The target is the molybdate/tungstate import ATP-binding protein WtpC, from the TACK group.

Target sequence: MESDLMIAVKSLKKSFDNEPVVDEVSFSVRKGETLAIVGPNGAGKTTILRMIAGLIEPDQGVIEVRGRVSMVPQENLLLPWRSLRYNIGLGLKFSGMPEKERNFVVEEVADIMGIKEYLEMNPWKVSGGTARKAAIARALAIKPDVLLLDEPFTGLDIDSRKSLFLTLIKLKPRITMILVTHNMEEVNMLANRVLILTPRPARVSREILVESF

Starting minibinder: MRRFRFRRARRELIDRLIEAVKEALEELLEEFDEENGDGDSERNRKEAQQLIKIADFLLNMLAHNEEGPKEAADEFLEDIRSGRVLEFLRSR

Structure prediction before any mutation:
Amino acid sequence: MESDLMIAVKSLKKSFDNEPVVDEVSFSVRKGETLAIVGPNGAGKTTILRMIAGLIEPDQGVIEVRGRVSMVPQENLLLPWRSLRYNIGLGLKFSGMPEKERNFVVEEVADIMGIKEYLEMNPWKVSGGTARKAAIARALAIKPDVLLLDEPFTGLDIDSRKSLFLTLIKLKPRITMILVTHNMEEVNMLANRVLILTPRPARVSREILVESF
Amino acid sequence: MRRFRFRRARRELIDRLIEAVKEALEELLEEFDEENGDGDSERNRKEAQQLIKIADFLLNMLAHNEEGPKEAADEFLEDIRSGRVLEFLRSR
Repeated sequence: MESDLMIAVKSLKKSFDNEPVVDEVSFSVRKGETLAIVGPNGAGKTTILRMIAGLIEPDQGVIEVRGRVSMVPQENLLLPWRSLRYNIGLGLKFSGMPEKERNFVVEEVADIMGIKEYLEMNPWKVSGGTARKAAIARALAIKPDVLLLDEPFTGLDIDSRKSLFLTLIKLKPRITMILVTHNMEEVNMLANRVLILTPRPARVSREILVESF
Repeated sequence: MRRFRFRRARRELIDRLIEAVKEALEELLEEFDEENGDGDSERNRKEAQQLIKIADFLLNMLAHNEEGPKEAADEFLEDIRSGRVLEFLRSR
């Protein structure tokens, strides 16, 4: 096995109710690389991420991941009656980390995402961009080796997208990422490589290196 | 290199915990509808579906052992039973 790979996916297949969604997908991701996965809505992009995250089991194929994986779903999926602090610290709390140590980590990731001043607010009281950054902070709090982002910019206003983009640019050299998107501007600005998927069932149509500007 | 493996026992645990959350939410919604009539019933059912989706994602995210998901589910149930979720539904 190549020593610089963080993710290796071989011959991945998945069906739901006998309808194929992912059909023979193979790819790898190198340490420190940002791979984009692009395809039409409904092509199987989210299903691939969920299988890599261990949320659903493939019907066939092998997924190998080096280290810890954390996923940011397209919806923020924050507990709306709980503070951003509580939401960001969930993984640490229920792994047994004491409150004082947990608060230190939560404040560190909130500072990275630029949302520290909102930690005591509930999700419905903050902007959509702040809530999105809180969902990403939640994923970062457990110190993953690989971050999976499912349409992270969708539904954000232009200022929030710019702010999130700048934050992700700063994170890019420090973490291995898979970015699922339909937007080629996001690919061109964040990704090192792109997989282009067919319409459902997902197959790899092309794999392209992304030129930096 | 580590493989992720989906475990049947883990999935069964998560399913049982989610069913408990669903039942508690249904009871909460019935109480809410009795107090306020059926005017907000569809909105509240959509909110409950969203809360279940949130719980499912979070419990699966925590499912590296049995303890984490069980403790998280207990806190979700306490949030429902203590009135915290009710306050949220009223505040929207």

Every structure and every change in binding described here is a computer prediction, with nothing measured in the lab.

Problem: The starting binder is the first template. Its Phe57 touches target Leu55, Pro73 and Leu77, its Phe76 meets Leu79, and its Phe88 rests against Pro80, Trp81 and Trp124. What do the swaps Phe57→Tyr, Phe76→Trp and Phe88→Tyr do?

Solution: The modelled interface improves, and this candidate becomes the template. Tyr57 leaves target Leu55 but hydrogen-bonds to the Met71 backbone, Trp76 adds contact with Trp81 and a hydrogen bond to Tyr86, and Tyr88 keeps the same neighbors. Adding polar groups while keeping aromatic bulk probably helps, though no swap is tested alone.

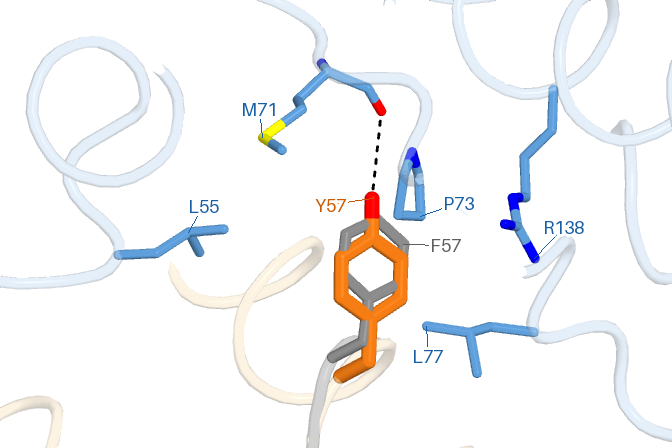
Phe57→Tyr near target Met71, Pro73 and Leu77, with the old side chain gray, the new one orange and target residues blue. Dashes in these pictures mark polar contacts in a single prediction; the description keeps to bonds found in a majority of the models.

Problem: Binder His64 has no steady partner. Glu75 forms salt bridges with target Arg82 and Lys93 and, like Trp76, hydrogen-bonds to Tyr86. How do His64→Tyr, Glu75→Asp and Trp76→Tyr fare?

Solution: Predicted affinity is about the same, so the template stays. The binder shifts, and Tyr64 meets target Arg68 and Ile142. The shorter Asp75 keeps Lys93 and Tyr86 but loses Arg82, while Tyr76 drops its hydrogen bond. Gains and losses may cancel.

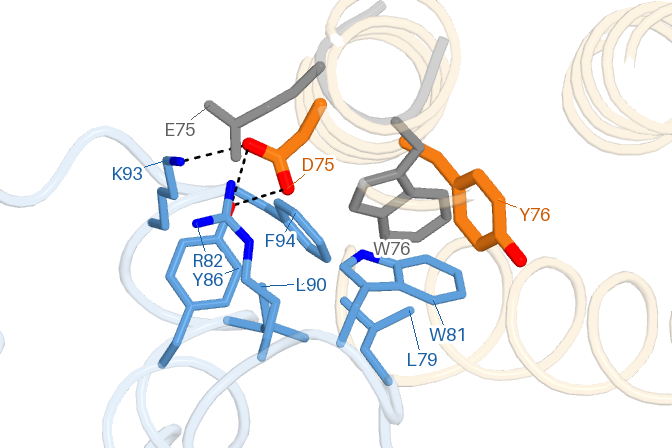
Glu75→Asp and Trp76→Tyr near target Arg82, Tyr86 and Lys93.

Problem: Binder Arg3 has no lasting contact, Tyr57 bonds to the target's Met71 backbone, and Arg84 lies against Trp81 and the like-charged Arg82. What follows from Arg3→Lys, Tyr57→Leu and Arg84→Leu?

Solution: This candidate is predicted to bind far worse. Leu57 still touches target Pro73 and Leu77 but has no hydroxyl for Met71. Leu84 keeps Trp81, and Lys3 remains unengaged. Losing the tyrosine's ring and hydrogen bond plausibly outweighs any relief of charge repulsion.

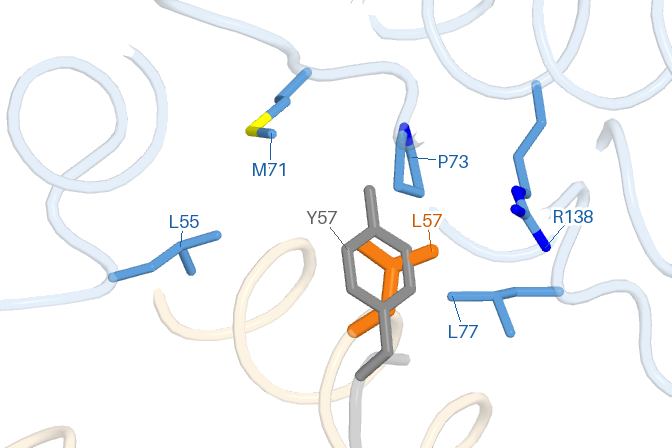
Tyr57→Leu near target Met71, Pro73 and Leu77.

Problem: On the binder's second helix, Gln50 grazes target Glu75 and Leu77, Lys53 forms a salt bridge with that glutamate, and Leu58 touches Leu79, Leu90 and Arg138. What about Gln50→Glu, Lys53→Met and Leu58→Tyr?

Solution: The modelled interface holds level, and the template stands. Glu50 finds no partner, and Met53 keeps only target Leu77. Tyr58 adds hydrogen bonds to Asn87 and Arg138, perhaps offsetting the lost salt bridge.

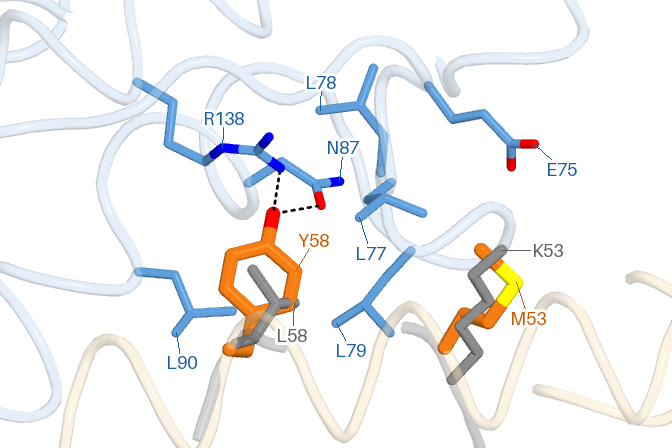
Leu58→Tyr and Lys53→Met near target Glu75, Leu77, Asn87 and Arg138.

Problem: Binder Lys53 pairs with target Glu75, and Gly68 skims Phe94. The binder's own Glu75 engages target Arg82, Tyr86, Lys93 and Phe94. What happens with Lys53→Val, Gly68→Tyr and Glu75→Pro?

Solution: Predicted affinity is far lower, and the binder cannot be placed reliably. Proline removes the acid and may distort the third helix, making it a likely contributor, although the other swaps cannot be cleared.

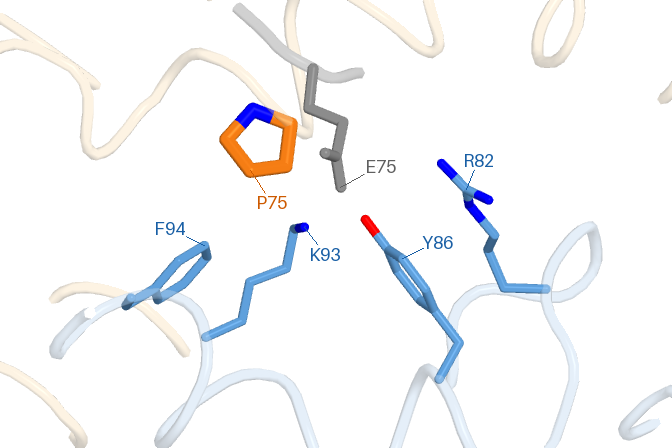
Glu75→Pro near target Arg82, Tyr86, Lys93 and Phe94.

Problem: Binder Asp79 hydrogen-bonds to target Trp81 and forms a salt bridge with Arg82, while Val85 leans on Trp81. What is the effect of Asp79→Leu and Val85→Ala?

Solution: The modelled interface deteriorates sharply. Leu79 touches target Trp81 but makes neither polar bond, and both Ala85 and binder Arg84 lose hold of the ring. That tryptophan seems to need a polar partner, close nonpolar cover, or both.

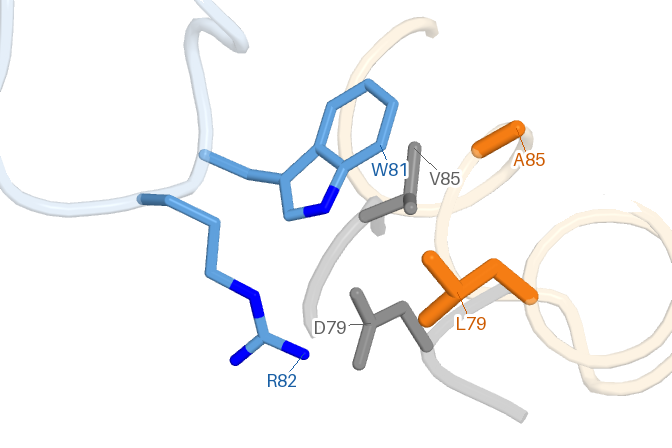
Asp79→Leu and Val85→Ala near target Trp81 and Arg82.

Problem: Phe4, in the binder's N-terminal tail, brushes target Glu57, and Asn60 brushes Leu55. Do Phe4→Val and Asn60→Arg matter?

Solution: Predicted binding hardly moves, so neither is kept. Val4 makes a backbone hydrogen bond with target Ile63 and touches Val65, binder Met1 gains Leu5, Met6 and Ile7, and Arg60 stays marginal. The contacts do not explain the lack of benefit.

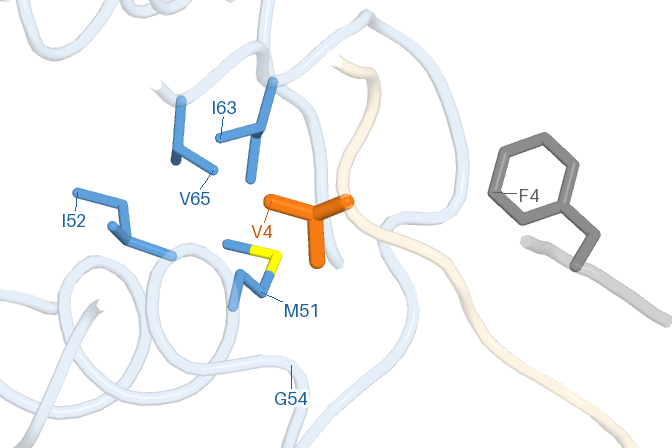
Phe4→Val near target Ile63 and Val65, with the old binder overlaid on the new pose.

Problem: Binder Ile54 lies along target Leu77, Leu78 and Leu79, Glu75 bridges Arg82 and Lys93, and Tyr88 covers Pro80, Trp81 and Trp124. How do Ile54→Met, Glu75→Trp and Tyr88→Arg turn out?

Solution: The candidate is a far poorer predicted binder, with no trustworthy docked position. Tryptophan cannot form the glutamate's salt bridges, and arginine brings charge to a largely nonpolar patch. Either could contribute.

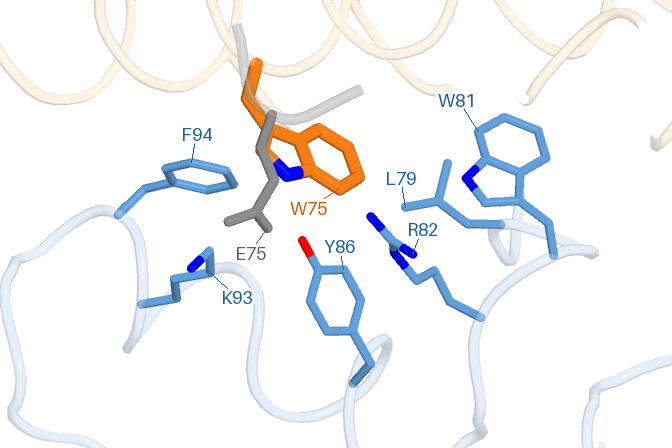
Glu75→Trp near target Arg82, Tyr86, Lys93 and Phe94.

Problem: Binder Arg10 and Asn60 lightly touch target Gly54 and Leu55, respectively, and Asp79 bonds to Trp81 and Arg82. What comes of Arg10→Asp, Asn60→Ile and Asp79→Lys?

Solution: Predicted affinity is much lower, and the binder's position is uncertain. Lys79 would put a positive charge beside target Arg82. Both replacements for Asp79 accompany large losses, suggesting that the acid matters, though neither comes alone.

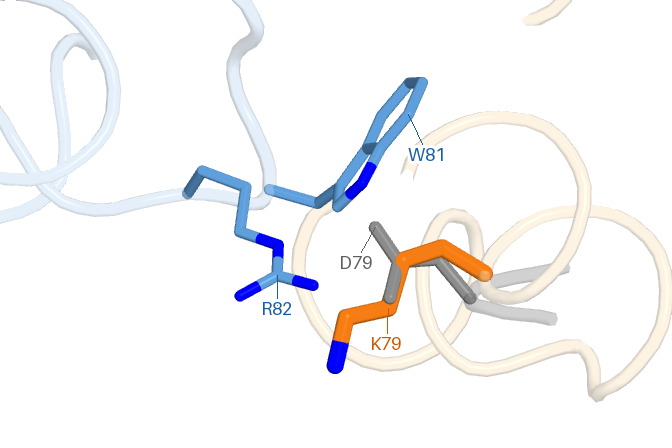
Asp79→Lys near target Trp81 and Arg82, with the candidate overlaid on the template's pose.

Problem: Binder Phe4 grazes target Glu57, and Ile54 sits against Leu77, Leu78 and Leu79. What do Phe4→Asn and Ile54→Leu bring?

Solution: The pair is predicted to bind worse. Asn4 hydrogen-bonds to the target backbone at Ile52 and Ile63, and Leu54 keeps the same partners, while binder Trp76 loses Trp81. These contacts give no clear cause.

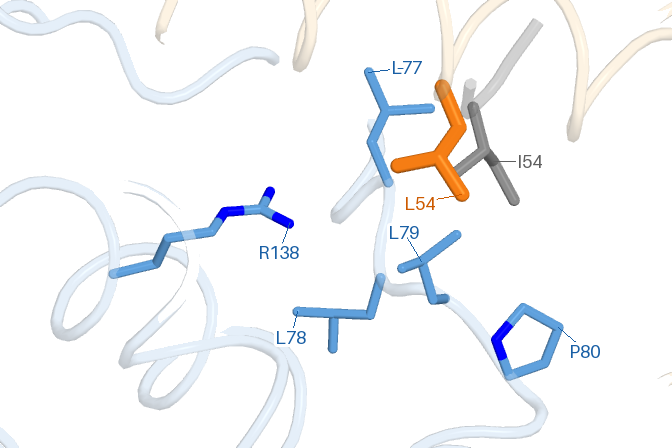
Ile54→Leu near target Leu77, Leu78 and Leu79.

Problem: Binder Ile54 covers the target's run of leucines, whereas Ala63 has no stable contact. What results from Ile54→Ala and Ala63→Lys?

Solution: Predicted affinity is essentially unchanged, as is the template. Ala54 reaches only target Leu77. New hydrogen bonds, from binder Lys63 to the target's Gly54 backbone and from binder Gln50 to target Glu75, may compensate.

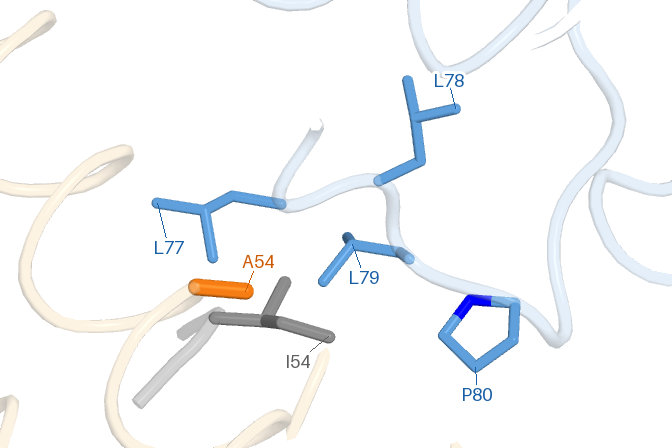
Ile54→Ala near target Leu77, Leu78 and Leu79.

Problem: Binder Leu62 rests on target Phe94, and the terminal Arg92 skims Trp124. How do Leu62→Ile and Arg92→Met compare?

Solution: The candidate is an equivalent predicted binder and is set aside. Ile62 still meets target Phe94, while Met92 has no steady partner. Either branched hydrophobic side chain apparently suits that ring.

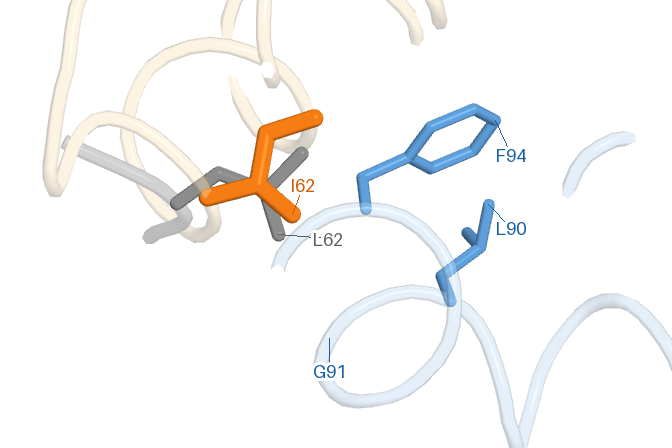
Leu62→Ile near target Leu90, Gly91 and Phe94.

Problem: Binder Ile54 contacts the target's leucines, Met61 contacts Arg138, and Glu71 contacts Phe94. What do Ile54→Val, Met61→Leu and Glu71→Leu change?

Solution: The modelled interface is no better or worse, leaving the template in place. Val54 and Leu71 keep their predecessors' partners, and Leu61 only brushes target Arg138. Position 71 may contribute through its carbon chain more than its charge.

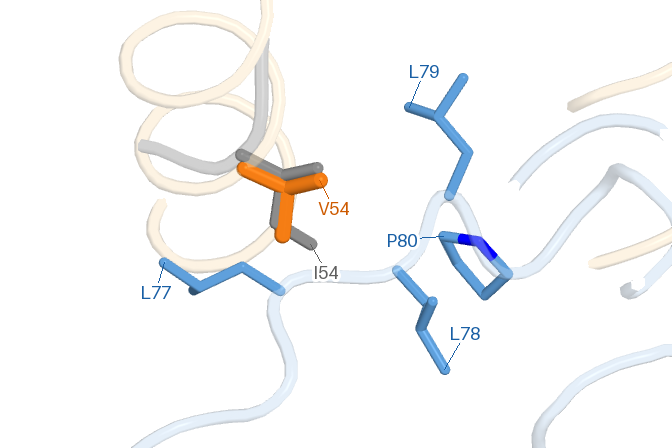
Ile54→Val near target Leu77, Leu78 and Leu79.

Problem: Binder Phe4 makes glancing contact with target Glu57, as Arg10 does with Gly54. What happens with Phe4→Val and Arg10→Ala?

Solution: Predicted affinity is higher, and this becomes the template. Val4 again bonds to the target's Ile63 backbone and touches Val65, Met1 gains Leu5, Met6 and Ile7, and Ala10 has no steady contact. Valine suits the extended shape needed alongside a strand, but it brought no gain with Arg60, so the benefit may depend on its companion swap.

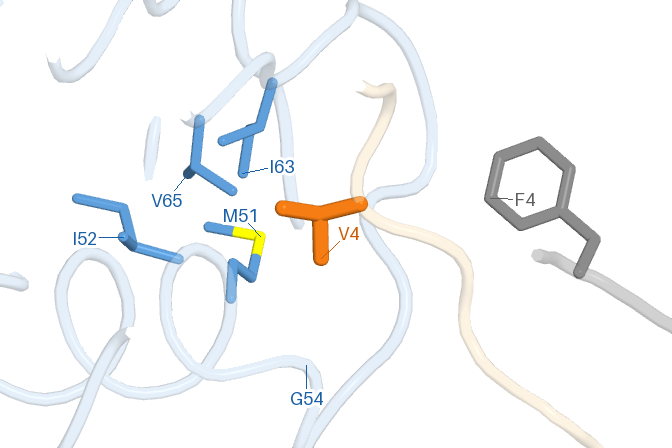
Phe4→Val near target Ile63 and Val65, with the previous binder superimposed on the new pose.

Problem: In this template, Ile54 still lies along the target's leucines, and Ser91 touches target Trp124. What about Ile54→Ala and Ser91→Ala?

Solution: Predicted binding stays level, and the swaps are dropped. Ala91 keeps target Trp124, and Ala54 keeps only Leu77. Binder Gln50 again bonds to target Glu75, perhaps helping to offset the smaller side chain.

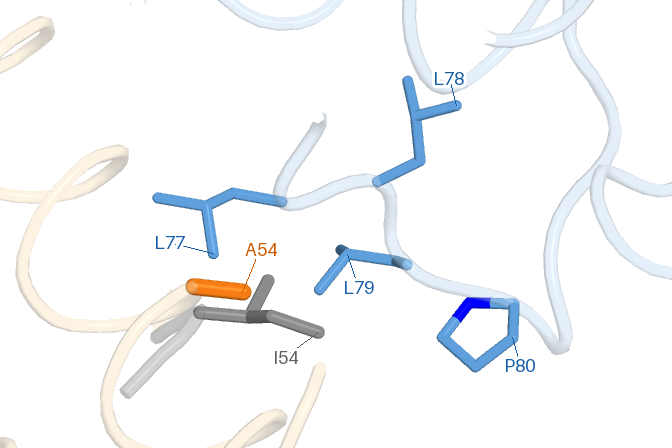
Ile54→Ala beside target Leu77, Leu78, Leu79 and Pro80.

The best design carries Phe4→Val, Arg10→Ala, Phe57→Tyr, Phe76→Trp and Phe88→Tyr. It is predicted to bind better than the start, with a confidently modelled interface.

Final sequence: MRRVRFRRAARELIDRLIEAVKEALEELLEEFDEENGDGDSERNRKEAQQLIKIADYLLNMLAHNEEGPKEAADEWLEDIRSGRVLEYLRSR

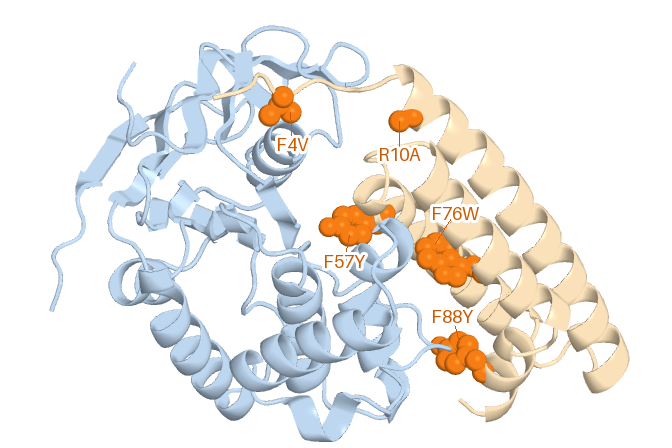
The final complex, with the target pale blue, the binder pale orange and side chains that differ from the start as orange spheres.

The predictions favor aromatic side chains along the target's loop from Pro73 to Trp81: binder Tyr57 bonding to the nearby Met71 backbone, Trp76 reaching Leu79, Trp81 and Tyr86, and Tyr88 covering Pro80, Trp81 and Trp124. They also favor acids at binder positions 75 and 79, facing target Lys93 and Arg82. Nonpolar residues at binder positions 58, 62 and 85 cover target Leu90, Phe94 and Trp81, while Val4, accompanied by Ala10, lies along the target strand at Ile63. Binder position 54 tolerates valine or alanine.

The changes to avoid, each seen only in combination, are removing either acid, putting leucine at binder position 57 or arginine at 88, and trimming Val85.